# Minibinder substitutions against ribosomal protein uL18c

A tyrosine on a β-strand marks this site on large ribosomal subunit protein uL18c of Gracilaria tenuistipitata var. liui, offering both a ring for packing and a hydroxyl for hydrogen bonding. An 89-residue minibinder covers it with helices 2 and 4. All structures and outcomes here are computed predictions, and none comes from an assay.

Target sequence: MKKKIRGTKNRPRLCVFRSNKHIYAQIIDDTNNKIIATSSTLVILSEQNKKISNDCHAAHKIGQNIAQKSKALGIKKVIFDRQNKIYHGRIKALAEAVREEGIEF

Starting binder: QNAFEMLEEVKRELGNKDPRASGLITELIEFFEKVDAADSDEPLKKLSRDALDAIIDSLEAALNAIRRRNRRARRIVRRLIRFFRRLLQ

A model of the two together, with the target as the first chain:
Amino acid sequence: MKKKIRGTKNRPRLCVFRSNKHIYAQIIDDTNNKIIATSSTLVILSEQNKKISNDCHAAHKIGQNIAQKSKALGIKKVIFDRQNKIYHGRIKALAEAVREEGIEF
Amino acid sequence: QNAFEMLEEVKRELGNKDPRASGLITELIEFFEKVDAADSDEPLKKLSRDALDAIIDSLEAALNAIRRRNRRARRIVRRLIRFFRRLLQ
């Protein structure tokens, strides 16, 4: 039987995924099937006079944003779910930004 | 009905059954509030091409995550995608 990564209310799942050309991060409470927070390149585009200069910089900004949203909701710990992606490049940049903001995983 | 009200209707249709899509729609709602598009579509017409591309990508990701049997939510999302694609033209 295959184990699935599952988050709880107090230690939700940080899921990172991509679509066509953008990166998305979601904080998920799997016990209630509820998305607690979401972040993507939209957070960069809402900042005045900002350009998307490279994918790792964008991923870092997304990590900062999802961590800040998580902290505002009282979340201190997550379970990182990289969806079988290699811990490298954009995924690593996002995860490091989350840790720098003080979220444990 | 403006785009913001359409997003809110999609969120109501999703409930707790399509969580990835619900999160994507919620982030779009938050973005629309930041650009003052809650009461009018006019701020959306002034968005950069990069912002419009990101909105369309998020809507397409949401559409792919919505269960096929949720036909109303999917129909509204497709209408939103068409609206933003026209703004790019």

Variant 1. Binder arginine 20 to isoleucine and phenylalanine 31 to tyrosine move predicted binding upward. Both helix 2 positions keep their partners: 20 lies against target Phe17 with a backbone hydrogen bond to Gln26, and 31 against target Leu42 and Ser46. The contacts do not explain the gain. Both substitutions enter the running best.

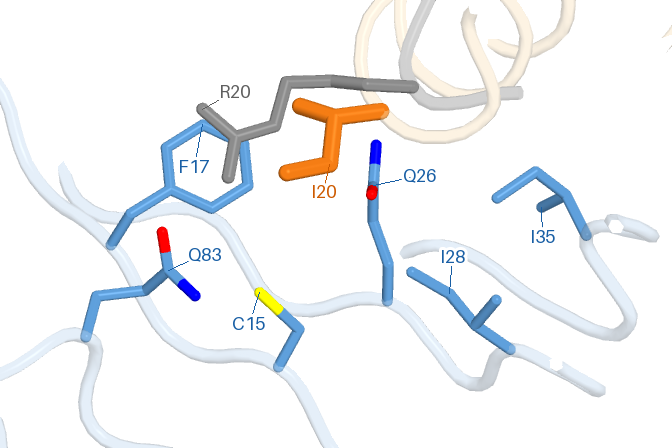
Arginine 20 (gray) to isoleucine (orange), with target residues including Cys15, Phe17 and Gln26 in blue. The close-ups each come from a single predicted structure, whose polar contacts are dashed; the description keeps to bonds found in a majority of the models.

Variant 2. Proline 19 changes to valine and leucine 24 to asparagine, and the predicted outcome is a large improvement. Val19 rests on target Ile28, Asn33 and Ile35, which proline only grazes. Asn24 trades leucine's packing on target Phe17 and Tyr24 for a hydrogen bond to target Gln26. Ridding helix 2 of a proline may help, as may pairing two amides. Both substitutions are kept.

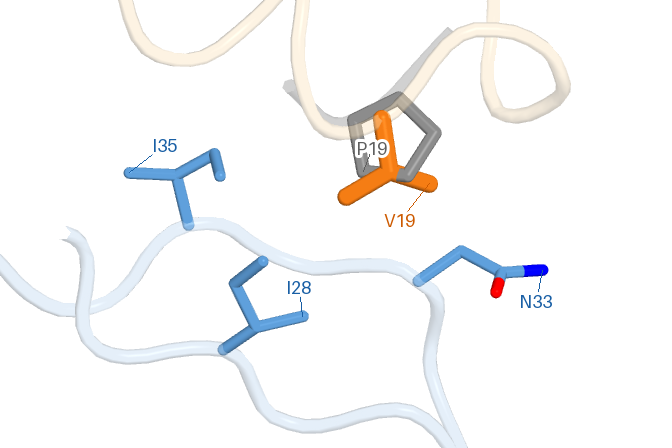
Proline 19 to valine, beside target Ile28, Asn33 and Ile35.

Variant 3. Following serine 58 to threonine and arginine 67 to proline, the modelled complex shows greatly impaired binding. Thr58, in helix 4, retains serine's contacts with target Tyr24, and loop position 67 has no lasting partner either way. Binder Asp53 loses its salt bridge to target Lys21. Either the branched threonine or the rigid proline might shift the helix.

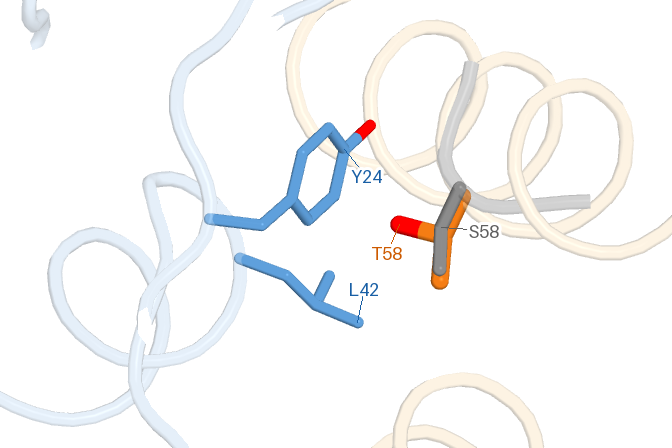
Serine 58 to threonine, beside target Tyr24 and Leu42.

Variant 4. For aspartate 53 to tyrosine and aspartate 57 to phenylalanine, the computed verdict is strongly destabilizing for binding. In the running best, Asp53 pairs with target Lys21 and His22, while Asp57 hydrogen-bonds to target Ser19 and Tyr24. The variant cannot be placed reliably, perhaps because helix 4 loses too much of this polar network.

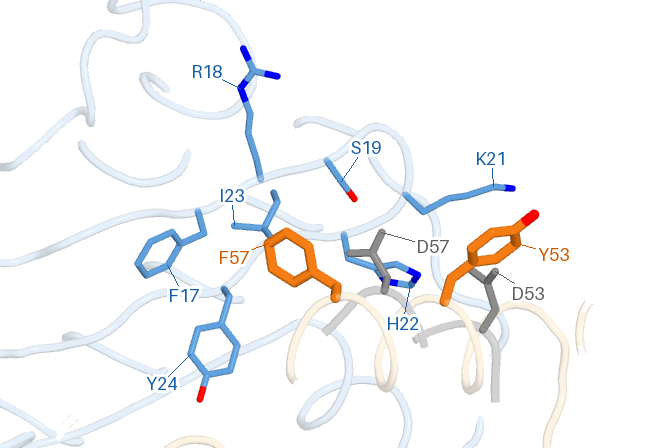
Aspartate 53 to tyrosine and aspartate 57 to phenylalanine, with target Ser19, Lys21, His22 and Tyr24.

Variant 5. Aspartate 53 to glutamate with alanine 61 to isoleucine is expected to make a much looser binder. Glu53 keeps the salt bridge to target Lys21 but drops the hydrogen bond to His22. Position 61 moves from target Tyr24 to Phe17, and other contacts around that tyrosine rearrange, suggesting that the added bulk reseats the binder.

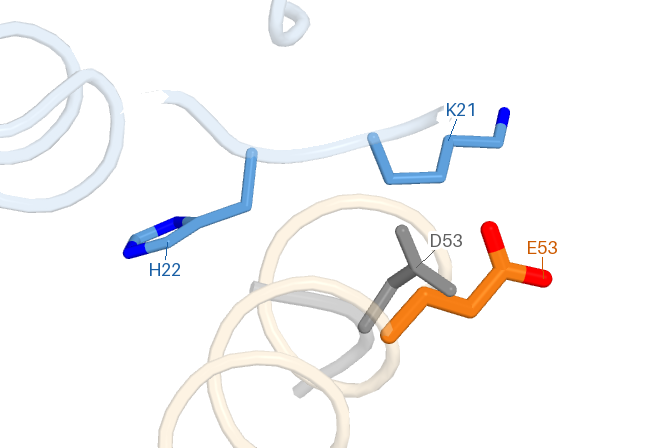
Aspartate 53 to glutamate, beside target Lys21 and His22.

Variant 6. The binder with isoleucine 20 to threonine and serine 58 to methionine falls far below the running best in predicted binding. Thr20 still meets target Phe17 but loses Cys15. Met58 leaves target Tyr24 for Ser40 and Leu42. Reduced nonpolar cover at 20 and excess length at 58 are both plausible causes.

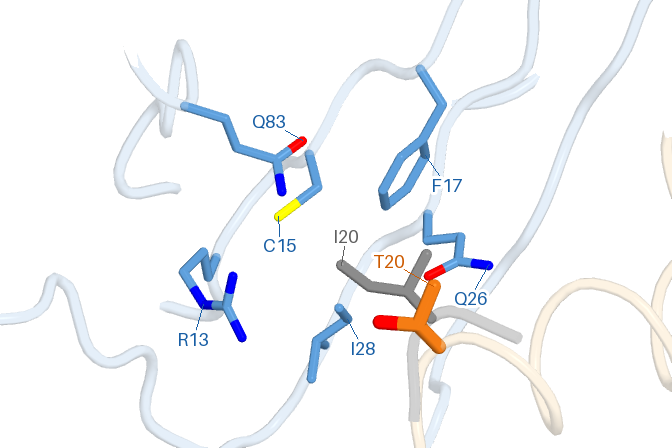
Isoleucine 20 to threonine, beside target Cys15, Phe17 and Gln26.

Variant 7. Tyrosine 31 to valine and lysine 34 to tyrosine send predicted binding sharply downward. Beforehand, Tyr31 lies on Leu42 and Ser46 of the target helix, while binder Lys34 only brushes target Ser46 and Glu47. No dependable model of the new complex emerges, though valine may be too short to replace the ring.

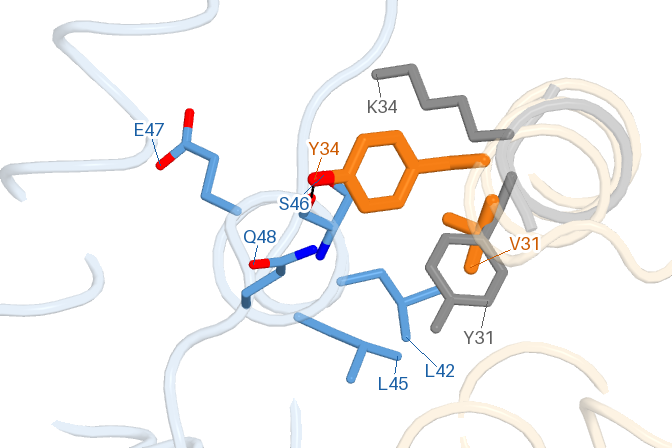
Tyrosine 31 to valine and lysine 34 to tyrosine, with target Leu42, Ser46 and Glu47.

Variant 8. Asparagine 24 changes to tryptophan and alanine 54 to valine, and the predicted outcome is a steep decline. Trp24 spreads over target Phe17, Tyr24 and Gln26 but forfeits the hydrogen bond to Gln26. Val54 adds target His22, Tyr24 and Thr41 to alanine's contact with Leu42. The larger residues may displace their neighbors, since binder Ile20 comes off target Phe17 and binder Asp57 off target His22.

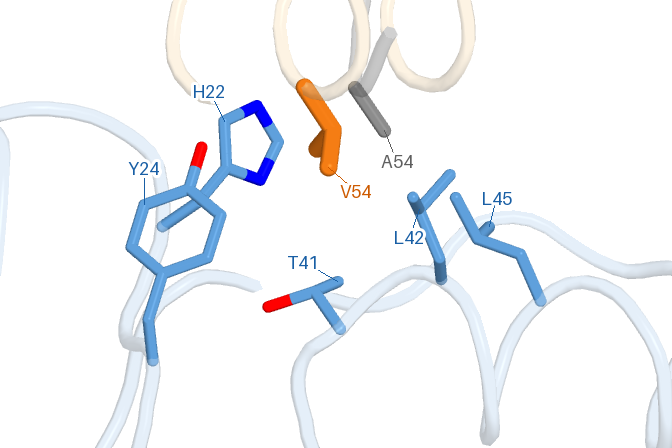
Alanine 54 to valine, beside target His22, Tyr24, Thr41 and Leu42.

Variant 9. Following valine 19 to phenylalanine and serine 22 to isoleucine, the modelled complex shows essentially unchanged binding. Phe19 keeps valine's partners and adds a backbone hydrogen bond to target Gln26, while Ile22 settles on target Ile35, which serine hardly reaches. Binder Asn24 loses its bond to target Gln26, possibly offsetting these additions. Neither substitution is kept.

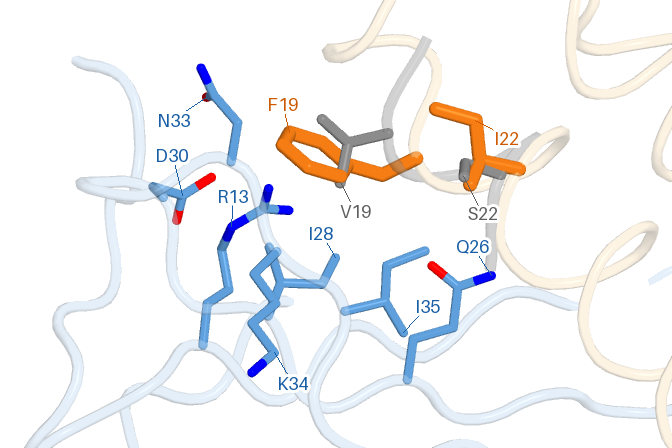
Valine 19 to phenylalanine and serine 22 to isoleucine, beside target Gln26, Ile28, Asn33 and Ile35.

Variant 10. For alanine 54 to serine and aspartate 57 to asparagine, the computed verdict is a severe loss of binding. The new contacts are too uncertain to read. Serine brings a hydroxyl to where alanine meets nonpolar target Leu42, and neutral asparagine should accept hydrogen bonds from target Ser19 and Tyr24 less strongly than aspartate. Either could be responsible.

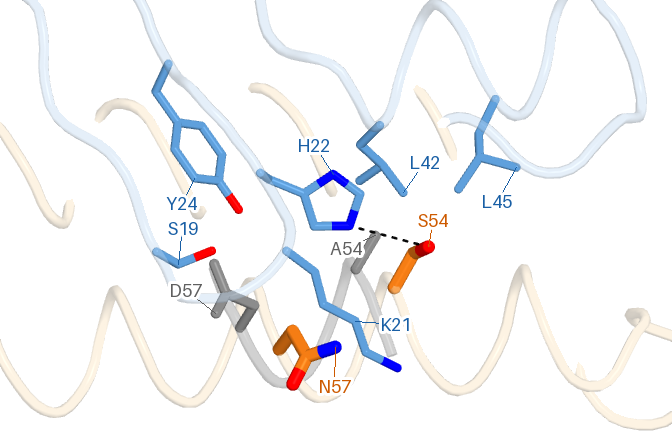
Alanine 54 to serine and aspartate 57 to asparagine, with target Ser19, His22, Tyr24 and Leu42.

Variant 11. Tyrosine 31 to phenylalanine with serine 58 to histidine is expected to loosen binding greatly. Phe31 preserves the packing on target Leu42 and Ser46. His58 stays on target Tyr24 and extends to Ser40 and Leu42, but binder Asp57 loses its backbone hydrogen bond to that tyrosine. Crowding at 58 is a plausible reading.

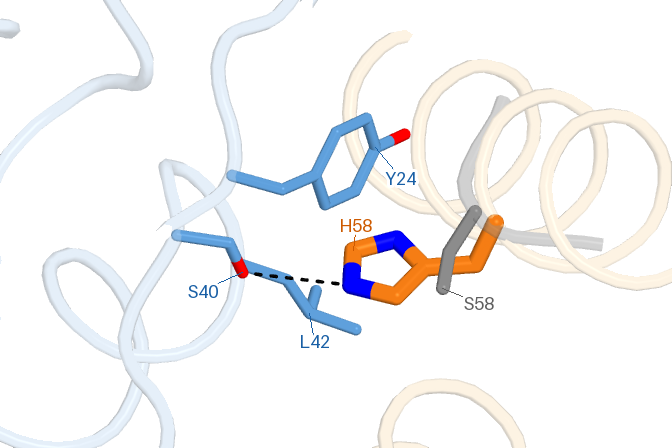
Serine 58 to histidine, beside target Tyr24, Ser40 and Leu42.

Variant 12. The binder with tyrosine 31 to phenylalanine and aspartate 50 to glutamate roughly matches the running best in predicted binding. Phe31 again covers target Leu42 and Ser46, while Glu50 largely gives up aspartate's contact with target Lys51. The hydroxyl at 31 appears dispensable, which points to the histidine in variant 11. The running best stands.

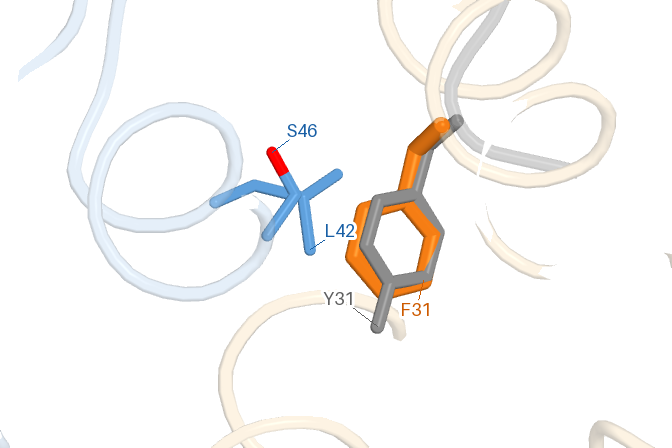
Tyrosine 31 to phenylalanine, beside target Leu42 and Ser46.

Variant 13. Aspartate 39 to glutamate and alanine 65 to phenylalanine move predicted binding upward. Loop position 39 has no consistent partner before or after. Nor does Ala65, but Phe65 reaches from helix 4 to target Phe17 and Gln83. This aromatic packing is the likelier contributor, although it is not tested alone. Both substitutions are kept.

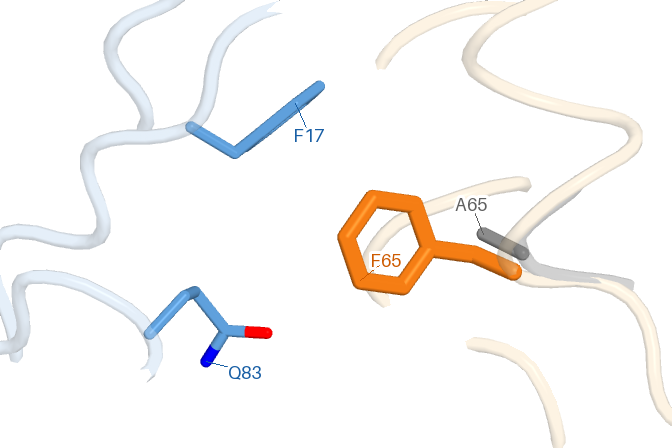
Alanine 65 to phenylalanine, beside target Phe17 and Gln83.

Variant 14. Tyrosine 31 changes to valine and serine 58 to isoleucine, and the predicted outcome is a large decline. Val31 touches target Leu42 but no longer Ser46. Ile58 loses the backbone hydrogen bond to target Tyr24 and only skims that residue. The side chains may be too short at 31, too bulky at 58, or both.

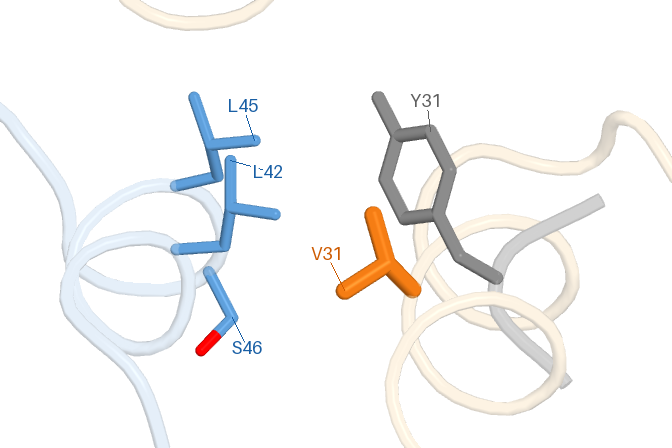
Tyrosine 31 to valine, beside target Leu42, Leu45 and Ser46.

Variant 15. Following valine 19 to glutamine and phenylalanine 65 to alanine, the modelled complex shows impaired binding. Gln19 exchanges packing on target Ile28, Asn33 and Ile35 for a hydrogen bond to target Arg13. Ala65 gives up target Phe17 and Gln83. The decline fits a useful role for the ring at 65, though glutamine may share the blame.

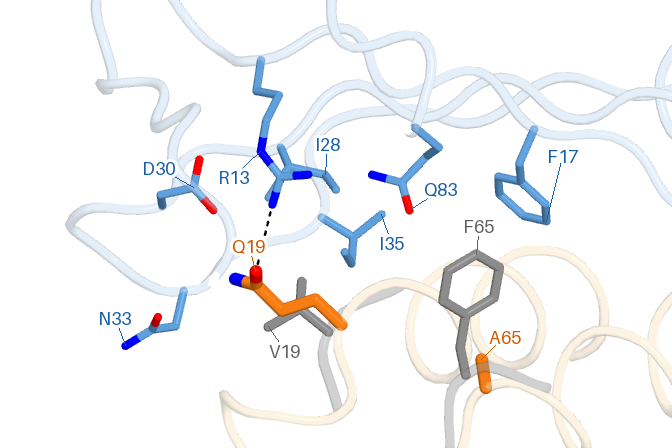
Valine 19 to glutamine and phenylalanine 65 to alanine, with target Arg13, Phe17, Ile28, Ile35 and Gln83.

Variant 16. For valine 19 to serine and aspartate 53 to tryptophan, the computed verdict is about neutral for binding. Ser19 retains little of valine's packing on target Ile28 and Ile35, and Trp53 loses the polar links to target Lys21 and His22. These contacts therefore seem dispensable, which casts suspicion on position 57 in variant 4. Neither substitution is kept.

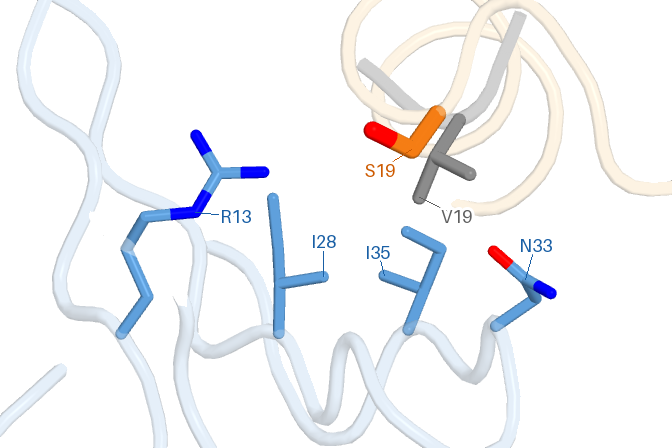
Valine 19 to serine, beside target Arg13, Ile28, Asn33 and Ile35.

The best design overall is variant 13, which carries Val19, Ile20, Asn24, Tyr31, Glu39 and Phe65. Its interface is modelled with confidence, and its predicted binding is far better than that of the starting binder.

Final binder: QNAFEMLEEVKRELGNKDVIASGNITELIEYFEKVDAAESDEPLKKLSRDALDAIIDSLEAALNFIRRRNRRARRIVRRLIRFFRRLLQ

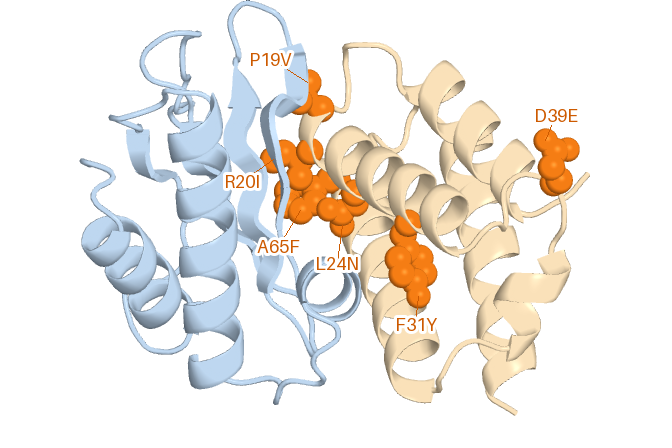
The whole final complex, with the target pale blue, the binder pale orange and the side chains that differ from the start as orange spheres.

Because the substitutions come in pairs, the preferences of single positions are inferred. On binder helix 2, the predictions favor a nonpolar isoleucine at 20 against target Cys15 and Phe17, a compact amide at 24 for target Gln26, and an aromatic ring at 31 across target Leu42 and Ser46. Position 19 accepts valine, phenylalanine or serine, though proline is probably best avoided.

On binder helix 4, they favor aspartate at 57 to bond with target Ser19 and Tyr24, small residues at 54, 58 and 61 to sit close to target Tyr24 and Leu42, and phenylalanine at 65 to reach target Phe17 and Gln83. Positions 50 and 53 appear more forgiving. The changes to avoid are removing the carboxylate at 57, removing the ring at 31 or 65, and adding bulk around target Tyr24, where every variant that enlarges binder Ser58 is predicted to bind far worse.